Side-chain replacements in a minibinder for D-ribose pyranase

The target was a bacterial D-ribose pyranase, an enzyme that interconverts the ring forms of ribose. Its site consisted mainly of strands and neighbouring loops, including the end of the chain. The binder was a 90-residue design with three helices. All structures and outcomes here were computed, so the binding effects are plausible forecasts rather than measurements.

Target sequence: MKKSGLLNPELSALVAQAGHTQRIVLADAGLPIPPQVRCIDVSVSAGLPQLLPVLQAILGELVVETVSLAQETRDHSPGWYSELRGVLPDVPVHEISHEALKEELPQALAVIRTGETTPYANIILHCGVNF

Starting binder sequence: SEIEEAKRKIRKKAGGNREIYRKYLRYFKYLEEVYREALEELERKLASIDLSSEEGRREYSRLMRQYERFKRRYEKIKLYIRALKMLLAE

Computed backbone of the complex, before any changes:
Amino acid sequence: MKKSGLLNPELSALVAQAGHTQRIVLADAGLPIPPQVRCIDVSVSAGLPQLLPVLQAILGELVVETVSLAQETRDHSPGWYSELRGVLPDVPVHEISHEALKEELPQALAVIRTGETTPYANIILHCGVNF
Amino acid sequence: SEIEEAKRKIRKKAGGNREIYRKYLRYFKYLEEVYREALEELERKLASIDLSSEEGRREYSRLMRQYERFKRRYEKIKLYIRALKMLLAE
Repeated sequence: MKKSGLLNPELSALVAQAGHTQRIVLADAGLPIPPQVRCIDVSVSAGLPQLLPVLQAILGELVVETVSLAQETRDHSPGWYSELRGVLPDVPVHEISHEALKEELPQALAVIRTGETTPYANIILHCGVNF
Repeated sequence: SEIEEAKRKIRKKAGGNREIYRKYLRYFKYLEEVYREALEELERKLASIDLSSEEGRREYSRLMRQYERFKRRYEKIKLYIRALKMLLAE
């Protein structure tokens, strides 16, 4: 058993499959996810797990070049946005509309559903490569 | 040279597959745009900081370190775009 890293076997397999140019989405509890999109649902209840701890665990095993998130996130959830920036201080953030974010979901390798209840708290990870 | 090393690394990863080169080029062009915008925003923030206060000087140092990291990555992204264009032209 690892002392650190991903214990969830679906998440561990996902990060092992990720190559550069792949997108992984972390979603709040309410994001509508189209049925054709692979969903790894790790939610337990409202607020559990929160999204940022799941992100932190994934970042230990994944190279991320940039993240996309909704402009609505900053407008409606500025405290959560500030916490996200603290988790990813060295990764630029690309803001898009919430509708554009939803349109990107079919291109994701997977969407990870969390119990996050903060409005608009969804992010797209653009996975990098170690060249 | 830097450019020849970049081409070698890309070739090793992609195995000479031109469709993979095109996929990488689209990806790095997207990254180039994102990093350019991030650097422009950091330049505006750096220019606006009041350096007469200790808080301002600390924030300036923090943002300057971030700027230097993004700038270095941005230059690498541009190098890989050039290398990919050269490989596709072969």

Each step altered the working design, meaning the best one so far, and was compared with it. Replacements always refer to the binder.

The first step changed isoleucine 10 to arginine, and predicted engagement of the target waned. Ile10, in helix 1, had packed against the target's Phe131, whereas arginine found no stable partner. The binder's Lys13 and Phe28 also lost touch with that ring, suggesting that a charged side chain disturbed the hydrophobic cluster around it.

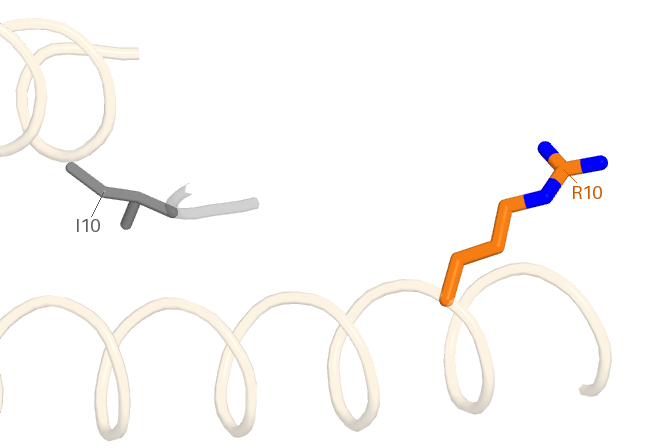
Isoleucine 10 to arginine, with the old binder laid onto the new pose, the old side chain gray and the new one orange; target residues, blue in these close-ups, are too distant to appear here. These views use one predicted model apiece and draw its polar contacts as dashes; the text goes by what most predictions agree on, which may be fewer bonds.

The outcome of glutamine 66 to methionine was no real change in predicted binding. In helix 3, Gln66 had hydrogen-bonded to the backbone of the target's Pro89, which methionine only grazed. That bond appeared dispensable, and glutamine stayed.

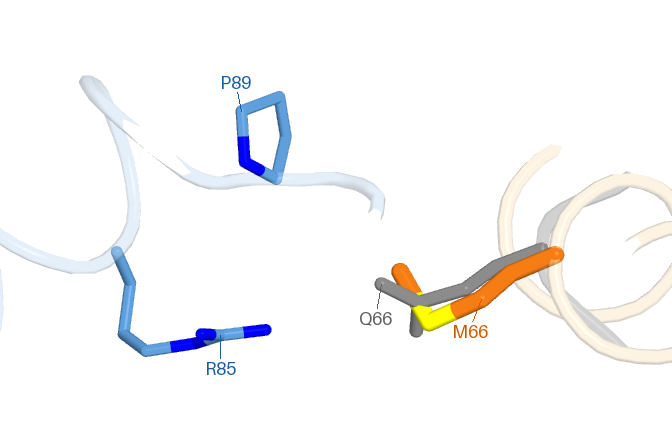
Glutamine 66 to methionine, with target Arg85 and Pro89.

With lysine 23 to asparagine and tyrosine 24 to serine, both in helix 2, modelled binding was preserved. Asparagine gave up most of lysine's packing on target Thr21. Serine kept a hydrogen bond to target His20 but lost tyrosine's packing on His20 and Phe131. New contacts from the binder's Tyr27 to target His20 and His126 may have compensated. Neither replacement was kept.

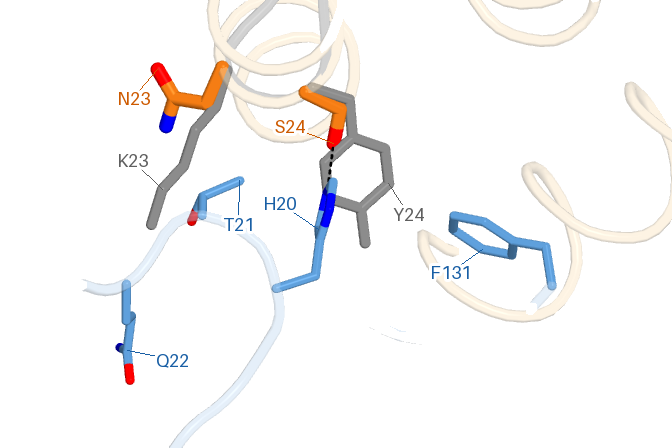
Lysine 23 to asparagine and tyrosine 24 to serine, with target His20, Thr21, Gln22 and Phe131.

The variant with alanine 38 to serine and tyrosine 80 to asparagine was predicted to perform on par with the working design. Position 38 in helix 2 still only brushed target Pro92, and Asn80 in helix 3 packed on target Phe131 as tyrosine had. A ring at position 80 seemed unnecessary, but the pair was not adopted.

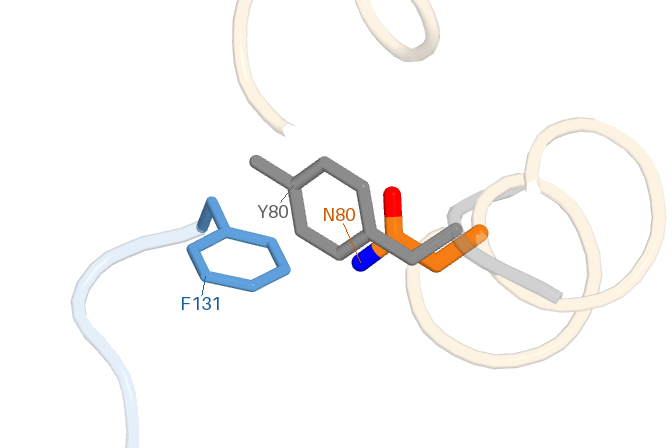
Tyrosine 80 to asparagine, with target Phe131.

Lysine 9 to methionine with arginine 73 to proline was computed to reduce affinity greatly. Lys9 had rested on target Phe131, and Arg73 had formed a salt bridge with target Glu65. The variant could not be placed reliably, leaving its contacts unknown. Proline removes the charge and lacks the backbone hydrogen that helix 3 needs, making it the likelier cause, though it was not tested alone.

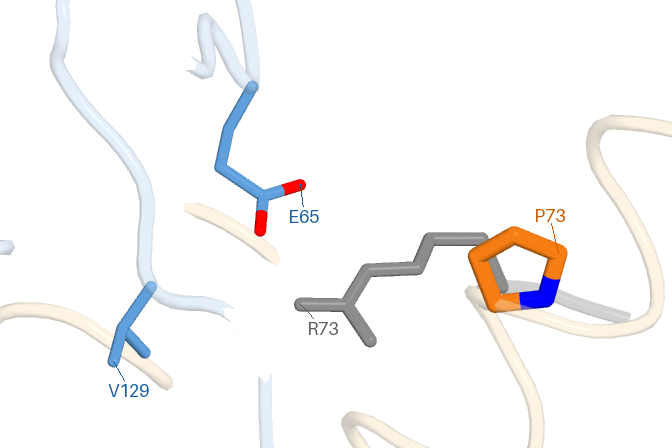
Arginine 73 to proline, with the variant laid onto the earlier design's pose beside target Glu65 and Val129.

After tyrosine 30 to phenylalanine, predicted engagement intensified. Tyr30, in helix 2, had hydrogen-bonded to target Ser68 and His94 while packing on His94 and His126. Phenylalanine gave up the bonds, kept the packing and also reached target Thr66. A hydroxyl must shed water to enter an interface, and these bonds may not have repaid that cost. This variant became the working design.

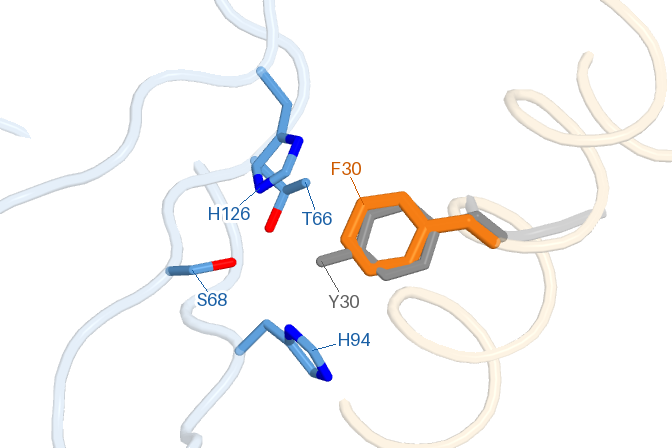
Tyrosine 30 to phenylalanine, with target Thr66, Ser68, His94 and His126.

The outcome of phenylalanine 30 to lysine with valine 34 to tyrosine was a large loss of predicted binding. Lysine made no lasting contact where the ring had lain against the target's histidines. One turn along, Tyr34 still touched target His94, packed on Thr66 and bonded to Ser68, but lacked valine's contact with Pro92. Losing the ring at 30 was a plausible cause, although the bulkier residue at 34 could have contributed.

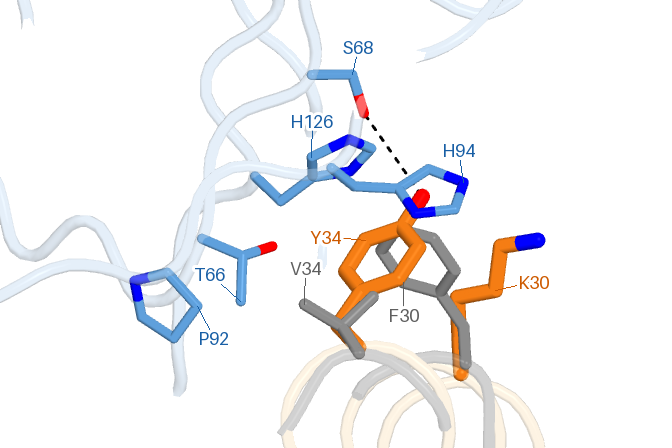
Phenylalanine 30 to lysine and valine 34 to tyrosine, with target Thr66, Ser68, Pro92, His94 and His126.

With leucine 31 to phenylalanine and phenylalanine 70 to tryptophan, modelled binding was enhanced. In helix 2, Leu31 had touched target Glu65 and Thr66, while Phe31 lay against Glu65, His126 and Gly128. In helix 3, Trp70 retained the packing on target Asp90, Val91 and Pro92 and added a hydrogen bond to the Asp90 backbone, which its ring nitrogen can donate. The larger side chains probably filled the interface better, though their separate contributions were unknown. Both entered the working design.

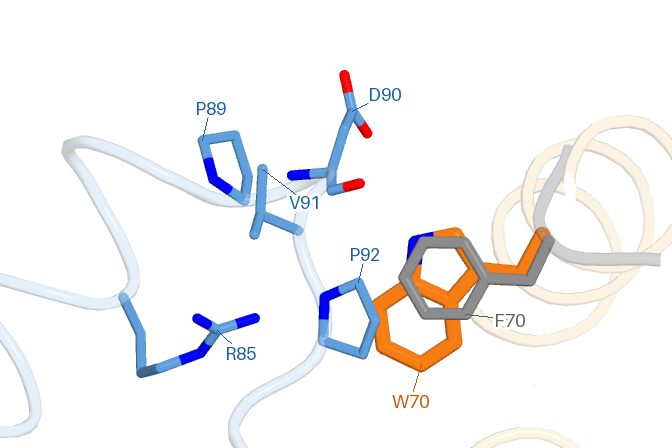
Phenylalanine 70 to tryptophan, with target Arg85, Pro89, Asp90, Val91 and Pro92.

The variant with lysine 9 to arginine and alanine 38 to proline was predicted to perform far worse than the working design. Arg9 still packed on target Phe131, and position 38 remained marginal. Further along the interface, the binder's Lys23 and Tyr24 lost their hydrogen bonds to target Thr21 and His20. Proline may have distorted helix 2 and displaced those residues.

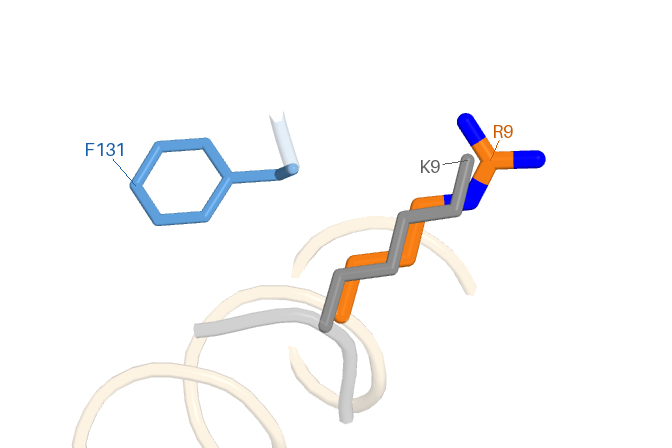
Lysine 9 to arginine, with target Phe131.

Lysine 23 to arginine was affinity-neutral in the prediction. Lysine had bonded to the backbone of target Thr21, and arginine added bonds to the His20 backbone and to the side chains of Thr21 and Gln22. Competition from water may have offset these polar gains, and lysine was retained.

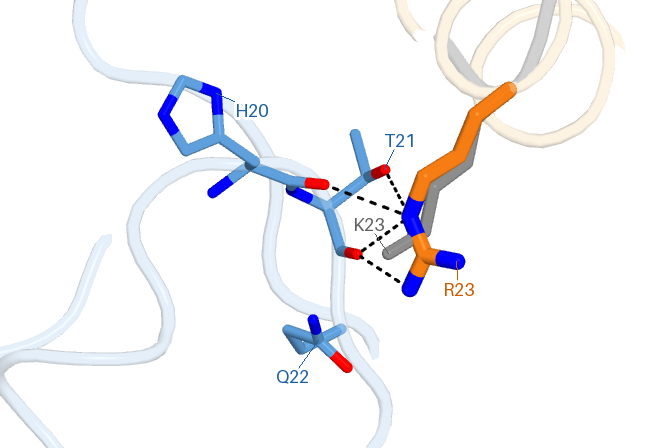
Lysine 23 to arginine, with target His20, Thr21 and Gln22.

After glutamine 66 to arginine, predicted engagement waned. Arginine kept the bond to the target's Pro89 backbone but brought a positive charge near target Arg85. Since uncharged methionine had been tolerated here, repulsion was a reasonable explanation.

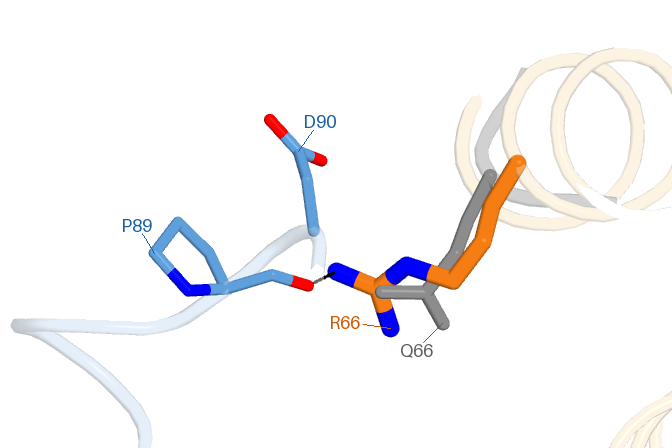
Glutamine 66 to arginine, with target Pro89 and Asp90.

The outcome of returning phenylalanine 30 to tyrosine was a loss of predicted binding. The hydrogen bonds to target Ser68 and His94 reappeared and the histidine packing remained, but the binder's Tyr27 left target Gln22 and Arg23. The comparison again favored the ring without a hydroxyl.

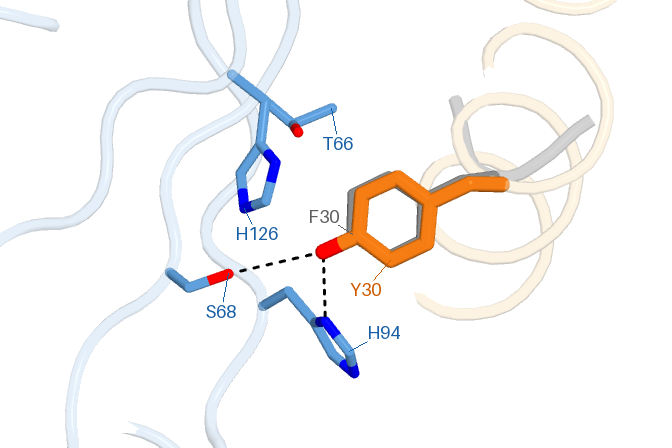
Phenylalanine 30 to tyrosine, with target Thr66, Ser68, His94 and His126.

With lysine 13 to leucine and isoleucine 20 to lysine, modelled binding was diminished. Leu13, in helix 1, kept the contacts with target Val129 and Phe131 and added His20. Lys20, in helix 2, lost isoleucine's packing on target His20, and the binder's Ile10 slipped off Phe131. Trading a hydrophobic contact for a charge at 20 may have outweighed anything leucine offered.

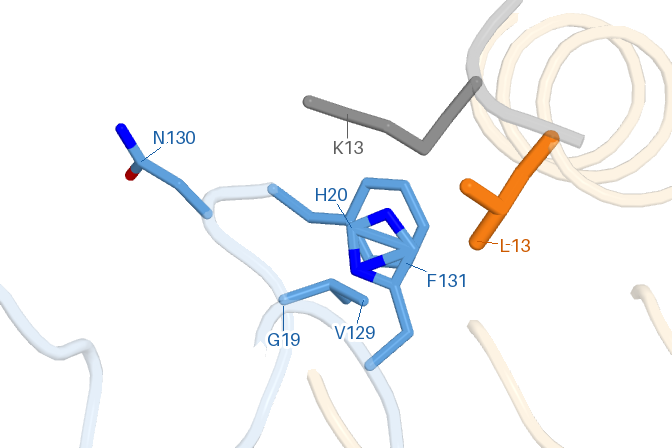
Lysine 13 to leucine, with target Gly19, His20, Val129, Asn130 and Phe131.

The variant with phenylalanine 31 to tyrosine and arginine 69 to tyrosine was expected to bind less well than the working design. Tyr31 stayed on target Glu65 and bonded to the Cys127 backbone, but stopped packing on His126 and Gly128. In helix 3, Tyr69 merely rested on target Asp90, where arginine had formed a salt bridge. Either loss could have been responsible.

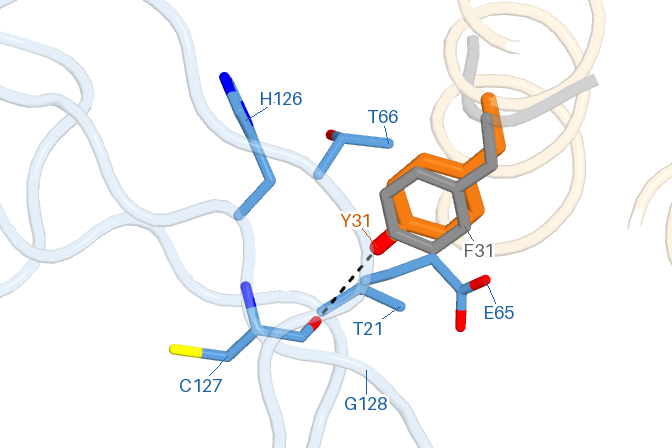
Phenylalanine 31 to tyrosine, with target Thr21, Glu65, Thr66, His126, Cys127 and Gly128.

Lysine 23 to arginine with serine 48 to alanine left computed affinity about the same. Arginine bonded to the target's His20 backbone and Thr21 side chain in place of lysine's bond to the Thr21 backbone. Position 48, in helix 2, made no steady contact with either side chain. The pair was not kept.

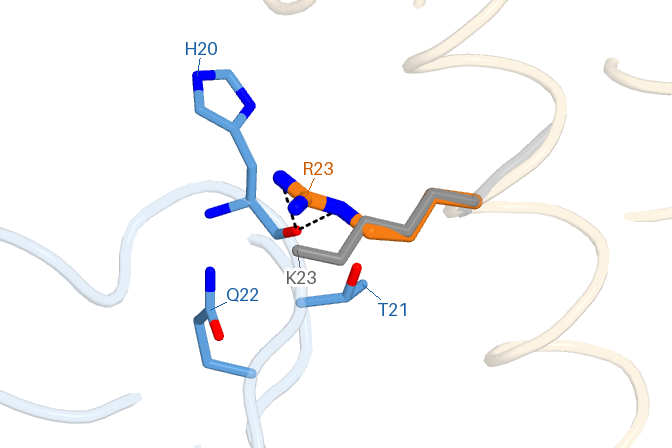
Lysine 23 to arginine, with target His20, Thr21 and Gln22.

After phenylalanine 30 to histidine and tryptophan 70 to phenylalanine, predicted engagement waned sharply. The smaller, more polar His30 did not hold the packing on target His94 and His126. Phe70 still covered target Asp90, Val91 and Pro92 but could not donate the backbone hydrogen bond. Both positions lost something, so the decline could not be assigned to one.

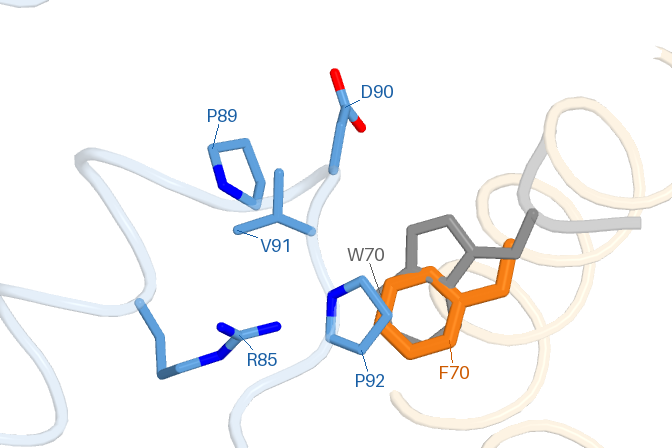
Tryptophan 70 to phenylalanine, with target Arg85, Pro89, Asp90, Val91 and Pro92.

The outcome of tryptophan 70 to tyrosine with isoleucine 77 to histidine was a loss of predicted binding. Tyrosine packed on target Asp90 and Pro92 but lost Val91 and the backbone bond. Position 77, in helix 3, only skimmed target Glu65 before and after, yet the salt bridge from the binder's Arg73 to Glu65 disappeared. Poorer coverage of the loop and the broken charge pair may both have mattered.

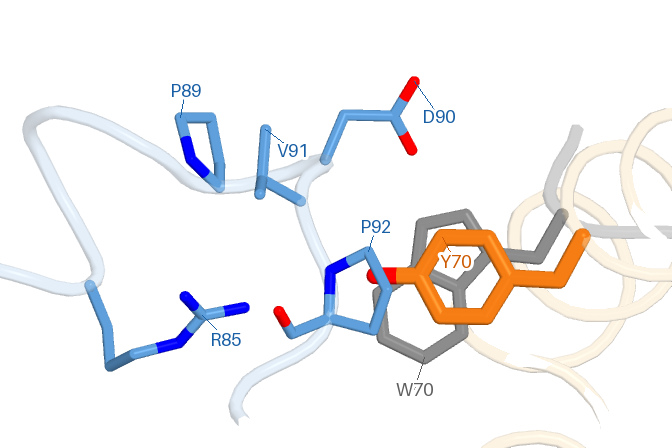
Tryptophan 70 to tyrosine, with target Arg85, Pro89, Asp90, Val91 and Pro92.

The best design overall carried tyrosine 30 to phenylalanine, leucine 31 to phenylalanine and phenylalanine 70 to tryptophan. It was predicted to bind far better than the starting design, with a confidently modelled interface.

Final binder sequence: SEIEEAKRKIRKKAGGNREIYRKYLRYFKFFEEVYREALEELERKLASIDLSSEEGRREYSRLMRQYERWKRRYEKIKLYIRALKMLLAE

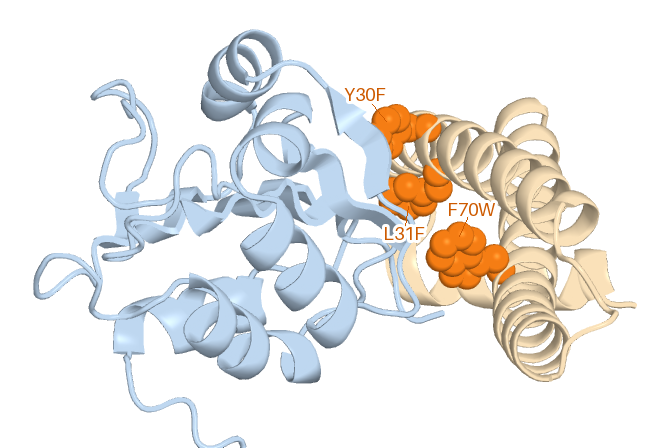
The whole final complex, with the target pale blue, the binder pale orange and the side chains that differ from the start as orange spheres.

For this target, the predictions favored phenylalanine at binder position 30, against target His94 and His126, the only gain traced to a single replacement. They also favored Phe31, beside target His126 and Gly128, together with Trp70 on the loop from Asp90 to Pro92. Hydrophobic Ile10 suited target Phe131. On less direct evidence, binder Ile20 was worth keeping against target His20, as were Arg69 and Arg73 opposite target Asp90 and Glu65. Binder positions 23, 24 and 80 were more forgiving. The predictions argued against polar or charged side chains at 30, arginine at 10, a positive charge at 66 near target Arg85 and, with less certainty, proline within the helices. Extra hydrogen bonds alone did not reliably improve predicted binding.